Interviewer: The target is an aphid 2-iminobutanoate/2-iminopropanoate deaminase, isoform X2.

Target sequence: MAGQAVKYGDTVYLSGALGLDVNTGKLVEGGAGPETTKALENIQRILEASQSSFRSVVKTTVLLADIKDGPTVNEIYKQFFVQPYPARAMFQVANLPLGAKIEIEVVAAVNK

Starting nanobody, numbered sequentially: QVQLQESGGGLVQAGGSLRLSCAASGSLSSIRFVGWYRQAPGKQRELVAHSIIGEPPTYADSVKGRFTISRDNAKNTVYLQMNSLKPEDTAVYYCNAIERLSEDRFGSYWGQGTQVTVSS

Predicted starting complex, target first:
Amino acid sequence: MAGQAVKYGDTVYLSGALGLDVNTGKLVEGGAGPETTKALENIQRILEASQSSFRSVVKTTVLLADIKDGPTVNEIYKQFFVQPYPARAMFQVANLPLGAKIEIEVVAAVNK
Amino acid sequence: QVQLQESGGGLVQAGGSLRLSCAASGSLSSIRFVGWYRQAPGKQRELVAHSIIGEPPTYADSVKGRFTISRDNAKNTVYLQMNSLKPEDTAVYYCNAIERLSEDRFGSYWGQGTQVTVSS
């Protein structure tokens, strides 16, 4: 069983985040748009608990169930990050857990 | 804390127009992103229009030239003007906002949706 975040030195590695409602444990309805928003909110919570922030994110990996969702995901994604943006890979995968439309994993520096 | 409430949905004949409103309980000036999504039964929620402060509005190809998003800061309300409506536009329409709470913190909010039904 993987933890939500692991610190090593001044770096924190987050598990891939899905658009899960933390209260129900289920994906939010509506597909890639709503799932992206929720995944980023989940990431925000974990970063804060790890003494980090979106500003301290250095790398993201964005996994899509369907590459055609890319433009929608991009417009939402850019609202949560400030320049300079973290390095990023974005690509389509065969399947994601729970039938998710998106998963985002993050590597960040610890604030300090 | 921002609450969003959509209104203005209803039944309209093809070729008609509707204006949707999304009233925000807080100041609209703190809301950098407002998006209108729609969801037909059995389909994924589609982002059809959005407004980002300081940028021109963006529209999905399926609604370009027919839909217009606008903001009224005095009324803390965002509008979606829908013209030349087609049966394919039938859906529940949702307002979504992403608010910048601080330099590094963001909040996101959804309305409950308003039904638009376009009859042929």
């Amino acid at each position: 069983m993987a933890g939500q975040a692991v610190k090593y030195g001044d770096t924190v590695y987050l598990s891939g985040a899905l658009g899960l409602d933390v209260n129900t444990g289920k994906l939010v309805e509506g597909g890639a748009g709503p799932e992206t928003t929720k995944a980023l909110e989940n990431i925000q919570r974990i970063l804060e608990a790890s003494q980090s922030s979106f500003r301290s994110v250095v790398k993201t990996t964005v996994l899509l169930a369907d590459i055609k969702d890319g433009p929608t995901v991009n417009e939402i994604y850019k609202q949560f990050f400030v320049q300079p943006y973290p390095a990023r890979a974005m690509f389509q995968v065969a399947n994601l857990p729970l039938g998710a439309k998106i998963e985002i994993e993050v590597v960040a520096a610890v604030n300090k | 804390q921002v609450q969003l409430q959509e209104s203005g949905g209803g039944l309209v004949q093809a070729g008609g127009s509707l204006r949707l409103s999304c009233a925000a309980s807080g100041s609209l000036s703190s809301i950098r992103f407002v998006g209108w999504y729609r969801q037909a039964p059995g389909k994924q929620r589609e982002l059809v229009a959005h407004s980002i402060i300081g940028e021109p509005p963006t529209y999905a190809d399926s609604v370009k030239g027919r839909f217009t998003i606008s903001r009224d800061n005095a009324k803390n309300t965002v509008y979606l003007q829908m013209n030349s409506l087609k049966p394919e536009d039938t859906a529940v329409y949702y307002c979504n906002a992403i608010e910048r709470l601080s330099e590094d913190r963001f909040g996101s909010y959804w309305g409950q949706g308003t039904q638009v039904t376009v009859s042929s």

Designer: Every complex is modeled, so the structures and binding outcomes are predictions, not measurements.

Interviewer: What does R32N+I52V do to the nanobody?

Designer: Predicted affinity is higher, and this mutant becomes the baseline. R32 in CDR1 hydrogen-bonds to the target's Q79, and I52 in CDR2 packs against it; their smaller replacements only graze it. The binder's E55 also loses its salt bridge to target K78. These losses don't explain the gain, and neither swap can be credited alone.

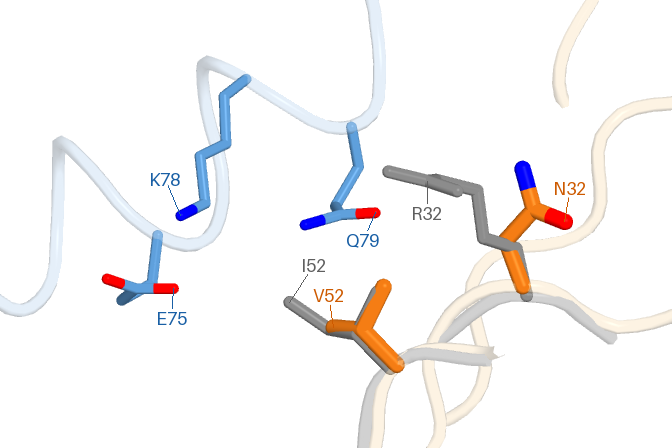
R32N+I52V near target E75, K78 and Q79, with old side chains gray, new ones orange and target residues blue. Only one of the repeated predictions is pictured each time, with dashes for its possible hydrogen bonds; the description keeps to bonds found in a majority of the models.

Interviewer: And S29A+E103L?

Designer: Predicted affinity is about the same, so the baseline stays. Position 29 in CDR1 has no lasting target contact either way. In CDR3, leucine gives up E103's salt bridge to target R55 but still rests against that arginine.

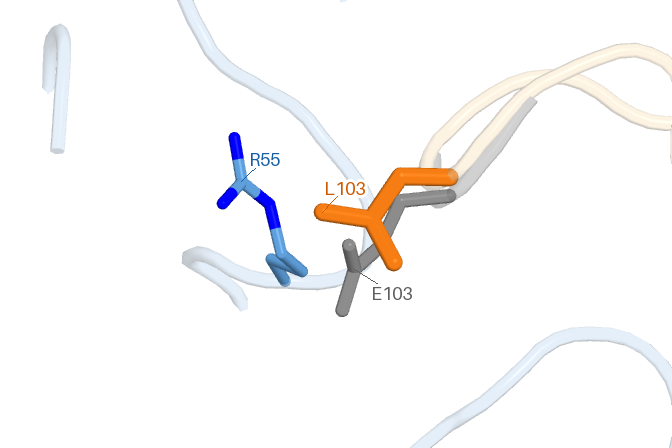
E103L beside target R55.

Interviewer: What if E103L comes with a different partner, as E99D+E103L?

Designer: The calculation strongly disfavors that, and finds no reliable binding arrangement. E103L was just tolerated, so suspicion falls on E99D. E99 makes no steady target contact, but shortening it might disturb the shape of CDR3.

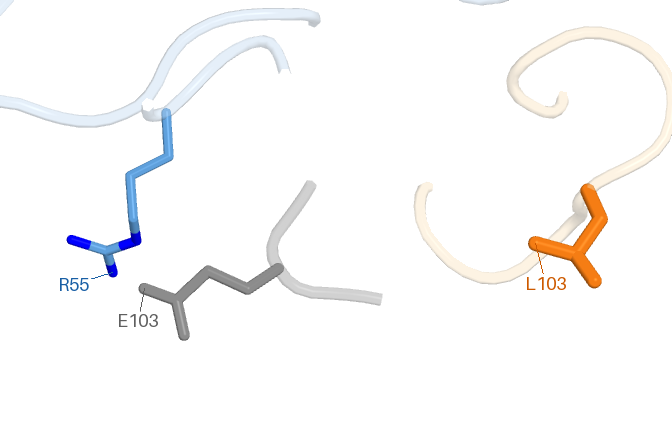
E103L beside target R55, with the mutant overlaid on the earlier design's pose.

Interviewer: Then E103L by itself?

Designer: Predicted affinity is essentially unchanged, and the swap isn't kept. Leucine again lies against target R55, whose side chain has a nonpolar stretch below the charged tip. The salt bridge seems dispensable, perhaps because water competes for exposed charges.

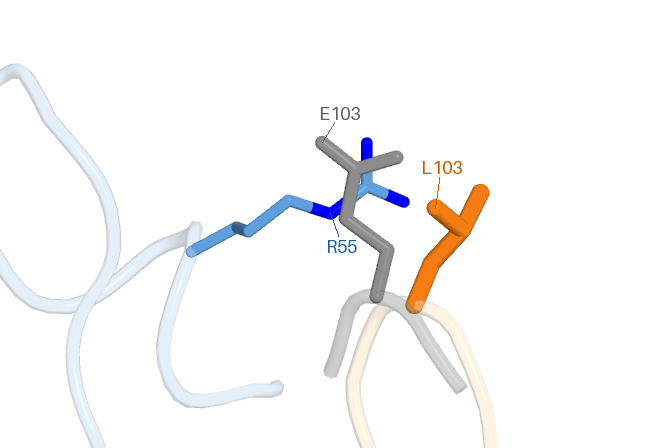
The single swap E103L next to target R55.

Interviewer: How about D104G+F106Q, both in CDR3?

Designer: Predicted affinity is much lower. In the baseline, D104 packs against target S53 and R55 and forms a salt bridge with R55. F106 lies against target F54, Q79 and F80, while its backbone hydrogen-bonds to target Q44. The mutant can't be placed with confidence, so its contacts are unknown.

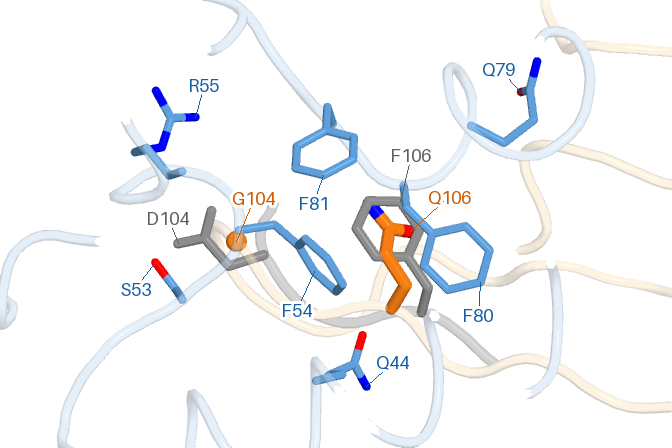
D104G+F106Q among target Q44, S53, F54, R55, Q79 and F80.

Interviewer: And F106Q alone?

Designer: It is strongly disfavored too. Glutamine keeps the backbone bond to target Q44, touches F80 and adds a hydrogen bond to Q79's backbone, but it loses the packing on F54 and Q79. A polar amide is probably a poor substitute for a ring beside the target's phenylalanines.

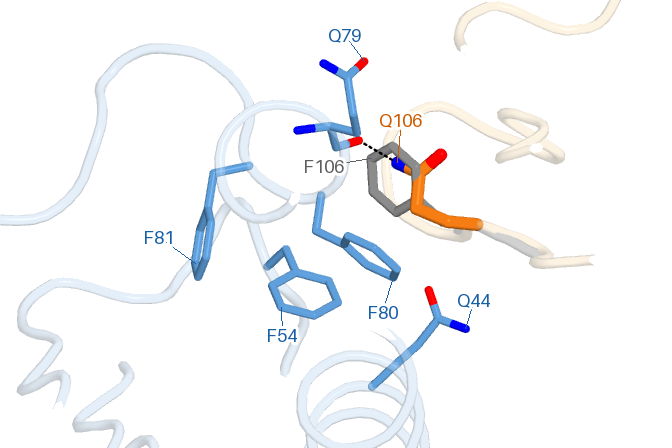
F106Q with target Q44, F54, Q79 and F80.

Interviewer: What happens with I98L+D104W?

Designer: The calculation gives far lower affinity. At 98 in CDR3, leucine touches target Q79 and F80 just as isoleucine does. Tryptophan reaches F54, R55 and V82 but leaves S53, and both D104 and E103 lose their salt bridges to R55. Losing that charge pairing may matter, though leucine's different shape could contribute.

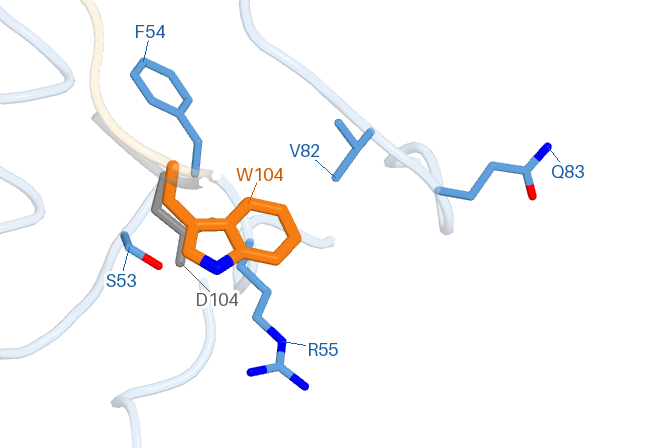
D104W near target S53, F54, R55 and V82.

Interviewer: What about V52Q+F106S?

Designer: This mutant is disfavored. Q52 hydrogen-bonds to target Q79, and S106 bonds to Q79's backbone, but serine no longer reaches F54. Elsewhere, binder R100 gains bonds to the backbone of K78 and Q79, binder H50 and Q44 lose their bonds to target E75 and D69, and binder E55 sits near the like-charged E75. The new polar contacts apparently don't cover the losses.

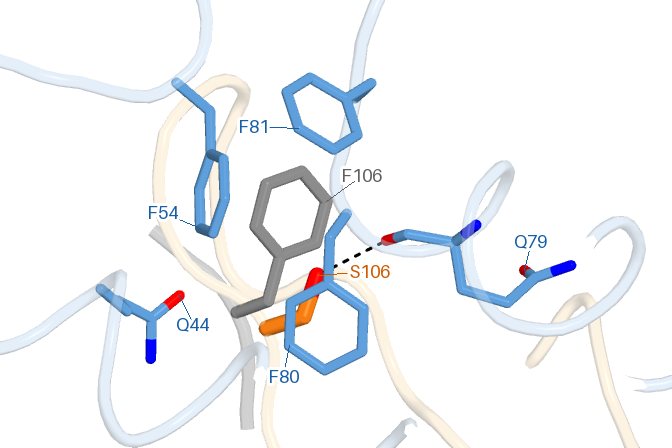
F106S with target Q44, F54, Q79 and F80.

Interviewer: How does F33I+R100P fare?

Designer: Predicted affinity is sharply lower, with no dependable model of the complex. F33 in CDR1 normally lies against target Q79, while R100 in CDR3 only brushes F81 and V82. Isoleucine removes a flat ring and proline constrains the backbone; either could be responsible.

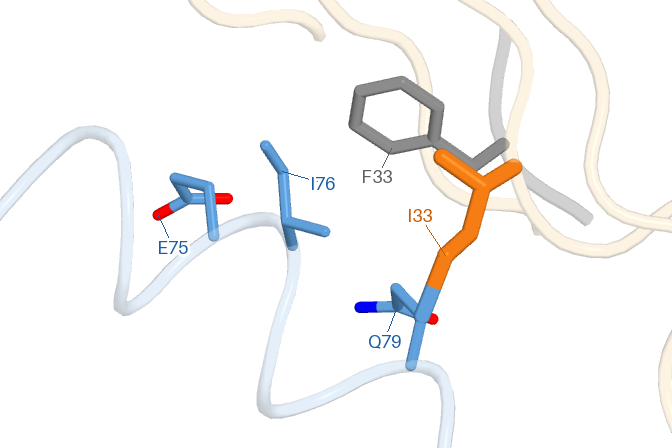
F33I near target E75, I76 and Q79.

Interviewer: And F106I+S108R?

Designer: The calculation heavily disfavors it and again settles on no convincing placement. S108 in CDR3 hydrogen-bonds to target E41 through both backbone and side chain. Arginine could in principle pair with that glutamate, but may be too long to fit. F106's ring goes too, so the blame can't be divided.

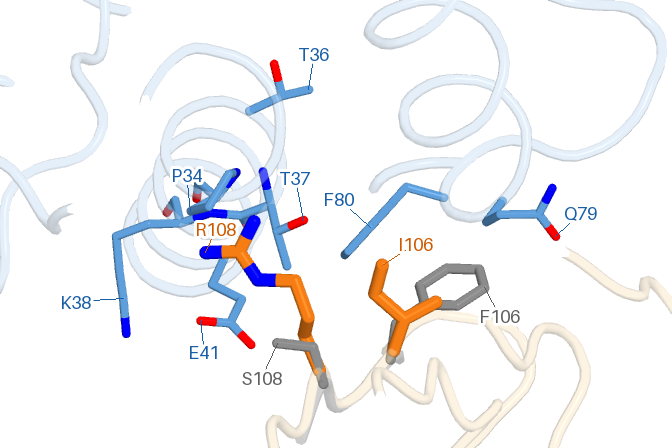
F106I+S108R near target T37, E41, Q79 and F80, overlaid on the earlier design's pose.

Interviewer: What does T58G+E103L give?

Designer: Higher predicted affinity, and both swaps enter the baseline. L103 rests against target R55 without the salt bridge, as before. Since that alone was neutral, T58G in CDR2 probably matters. Yet neither residue at 58 holds a target contact, and binder E55 now sits near the like-charged E75, so the contacts don't explain the gain.

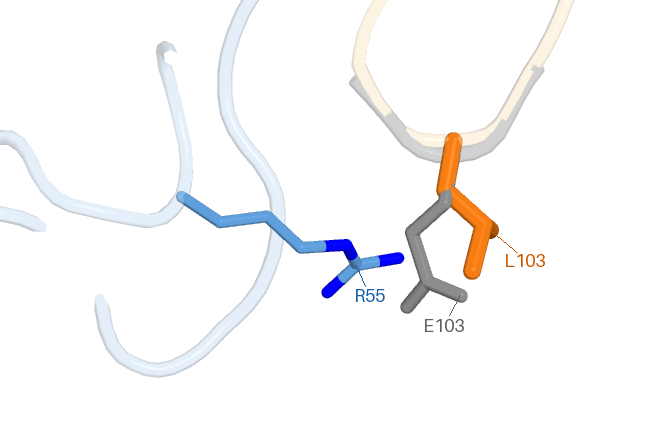
E103L alongside target R55.

Interviewer: On that baseline, what about F106V?

Designer: The calculation shows no real difference, so phenylalanine stays. Valine keeps target F80 and the backbone bond to target Q44, but loses F54 and Q79. Binder I98 now reaches I76 and R100 bonds to the backbone of Q79 and F80, while D104 stops packing on R55 and S108 loses its backbone bond to E41. A smaller nonpolar residue seems tolerable when its neighbors adjust.

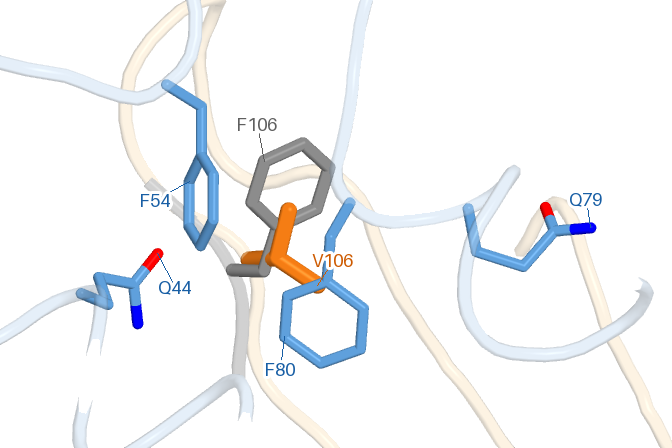
F106V with target Q44, F54, Q79 and F80.

Interviewer: And a larger ring there, in L103I+F106W?

Designer: Predicted affinity is lower. Isoleucine still touches target R55, and tryptophan keeps F106's contacts while adding a hydrogen bond to Q79's backbone. Nothing there accounts for the decline, though the bigger ring or isoleucine's branching might strain the loop.

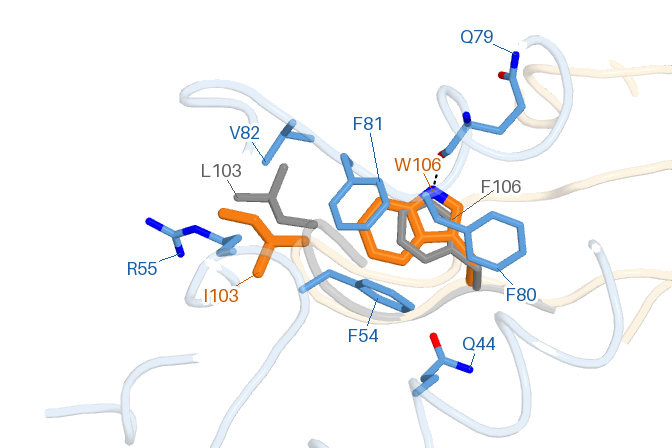
L103I+F106W among target Q44, F54, R55, Q79 and F80.

Interviewer: How does F33M+R105S come out?

Designer: It is strongly disfavored. Methionine touches target E75 as well as Q79, and binder V52 closes in on Q79. In CDR3, however, R105 packs against target E48 and forms a salt bridge with it, whereas serine hardly reaches it. S108 also loses its backbone bond to E41. The missing arginine is a plausible cause, but this pair doesn't isolate it.

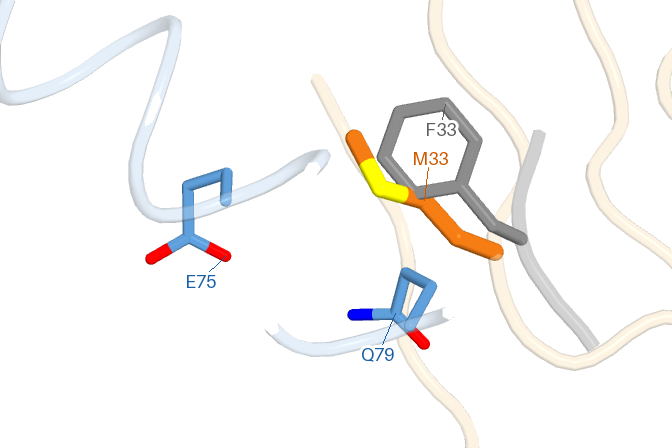
F33M beside target E75 and Q79.

Interviewer: What of I98M+D104P?

Designer: Predicted affinity is far lower, and no trustworthy pose emerges. The swaps replace I98's branched side chain against target Q79 and F80, and D104's packing and charge at S53 and R55. Proline may also bend CDR3 unsuitably, though that is conjecture.

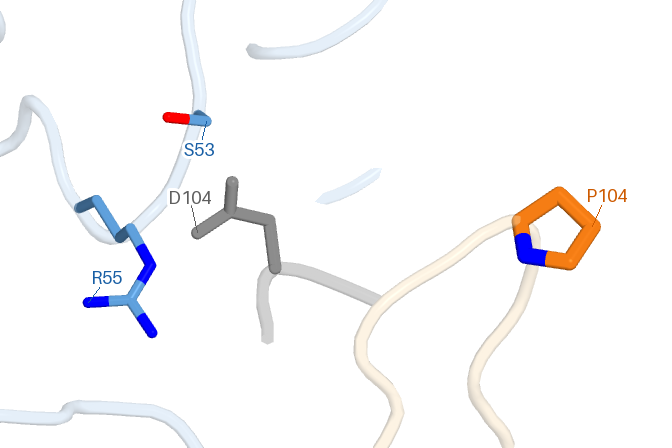
D104P near target S53 and R55, overlaid on the earlier design's pose.

Interviewer: And S108T?

Designer: The calculation favors it, and it joins the baseline. Threonine keeps a side-chain hydrogen bond to target E41, though the backbone bond goes, and it now packs against T37, E41 and F80. Its extra methyl group likely fills a small space while the hydroxyl still serves the glutamate.

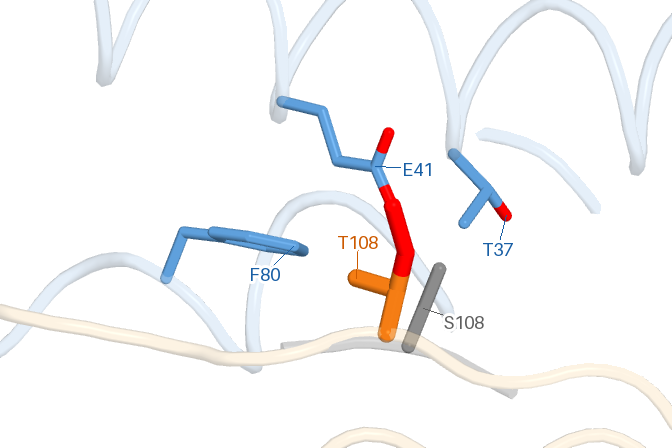
S108T with target T37, E41 and F80.

Interviewer: What does L103F do?

Designer: Predicted affinity holds about level, so leucine stays. The ring touches target V82 as well as R55, but neighboring D104 loses contact with S53. The two effects may cancel.

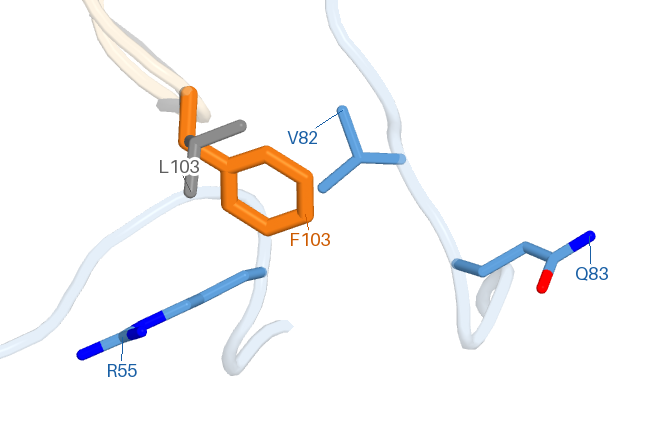
L103F near target R55, V82 and Q83.

Interviewer: How about F33M+D104G?

Designer: That pair is disfavored by the calculation. Methionine again touches target E75 and Q79, with binder V52 against Q79, while glycine gives up D104's packing on S53 and R55. Losing that side chain and loosening the loop could explain it, but F33M may share the cost.

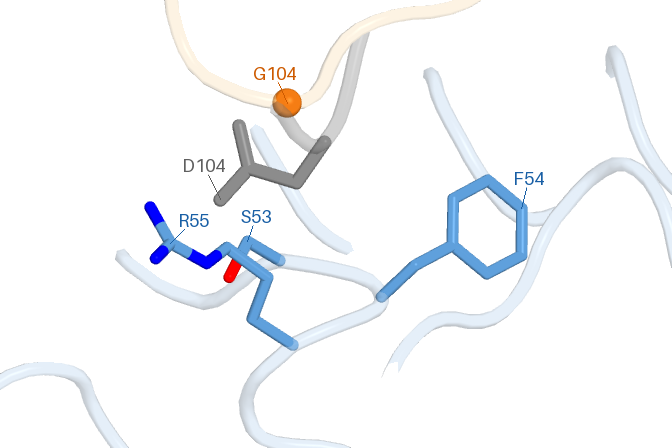
D104G beside target S53, F54 and R55.

Interviewer: And E55V, in the binder's CDR2?

Designer: Predicted affinity is lower. In this baseline, E55 forms a salt bridge with target K78 while lying close to the like-charged E75. Valine makes no steady contact at all, which suggests that the attraction outweighs the repulsion.

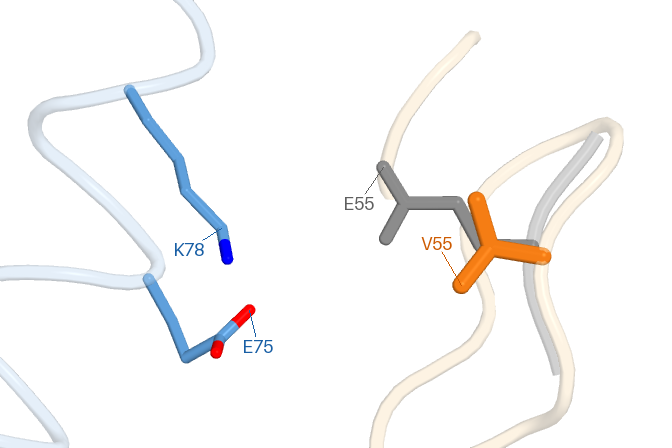
E55V near target E75 and K78.

Interviewer: Which design is best overall?

Designer: The one carrying R32N+I52V+T58G+E103L+S108T. Its predicted affinity is much higher than the starting design's, and its interface is modeled with confidence.

Final sequence: QVQLQESGGGLVQAGGSLRLSCAASGSLSSINFVGWYRQAPGKQRELVAHSVIGEPPGYADSVKGRFTISRDNAKNTVYLQMNSLKPEDTAVYYCNAIERLSLDRFGTYWGQGTQVTVSS

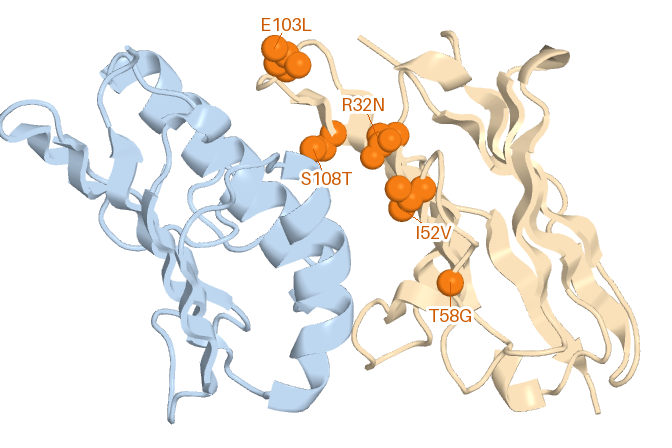
The whole final complex, with the target pale blue, the binder pale orange and side chains that differ from the start as orange spheres.

Interviewer: So what does this target want from a binder?

Designer: The predictions favor nonpolar packing around target F54, Q79 and F80, flanked by matched charges. In CDR3, that means keeping I98 and using phenylalanine or valine at 106, whose backbone bonds to target Q44. Threonine at 108 combines packing with a hydrogen bond to E41. Position 103 accepts glutamate, leucine or phenylalanine against R55.

They favor binder E55 opposite K78. D104 against S53 and R55, R105 opposite E48 and F33 against Q79 also look worth keeping, although those were only changed in pairs. In the final model, binder N32 hydrogen-bonds to Q79 and H50 to E75. Framework Q44, R45, L47 and W110 cover target G30 to A32, P34 and T72, but were never varied.

The calculation disfavors glutamine at 106, and the paired swaps caution against serine or tryptophan there, arginine at 108, aspartate at 99 and proline at 100 or 104. Extra hydrogen bonds around Q79 don't by themselves raise predicted affinity.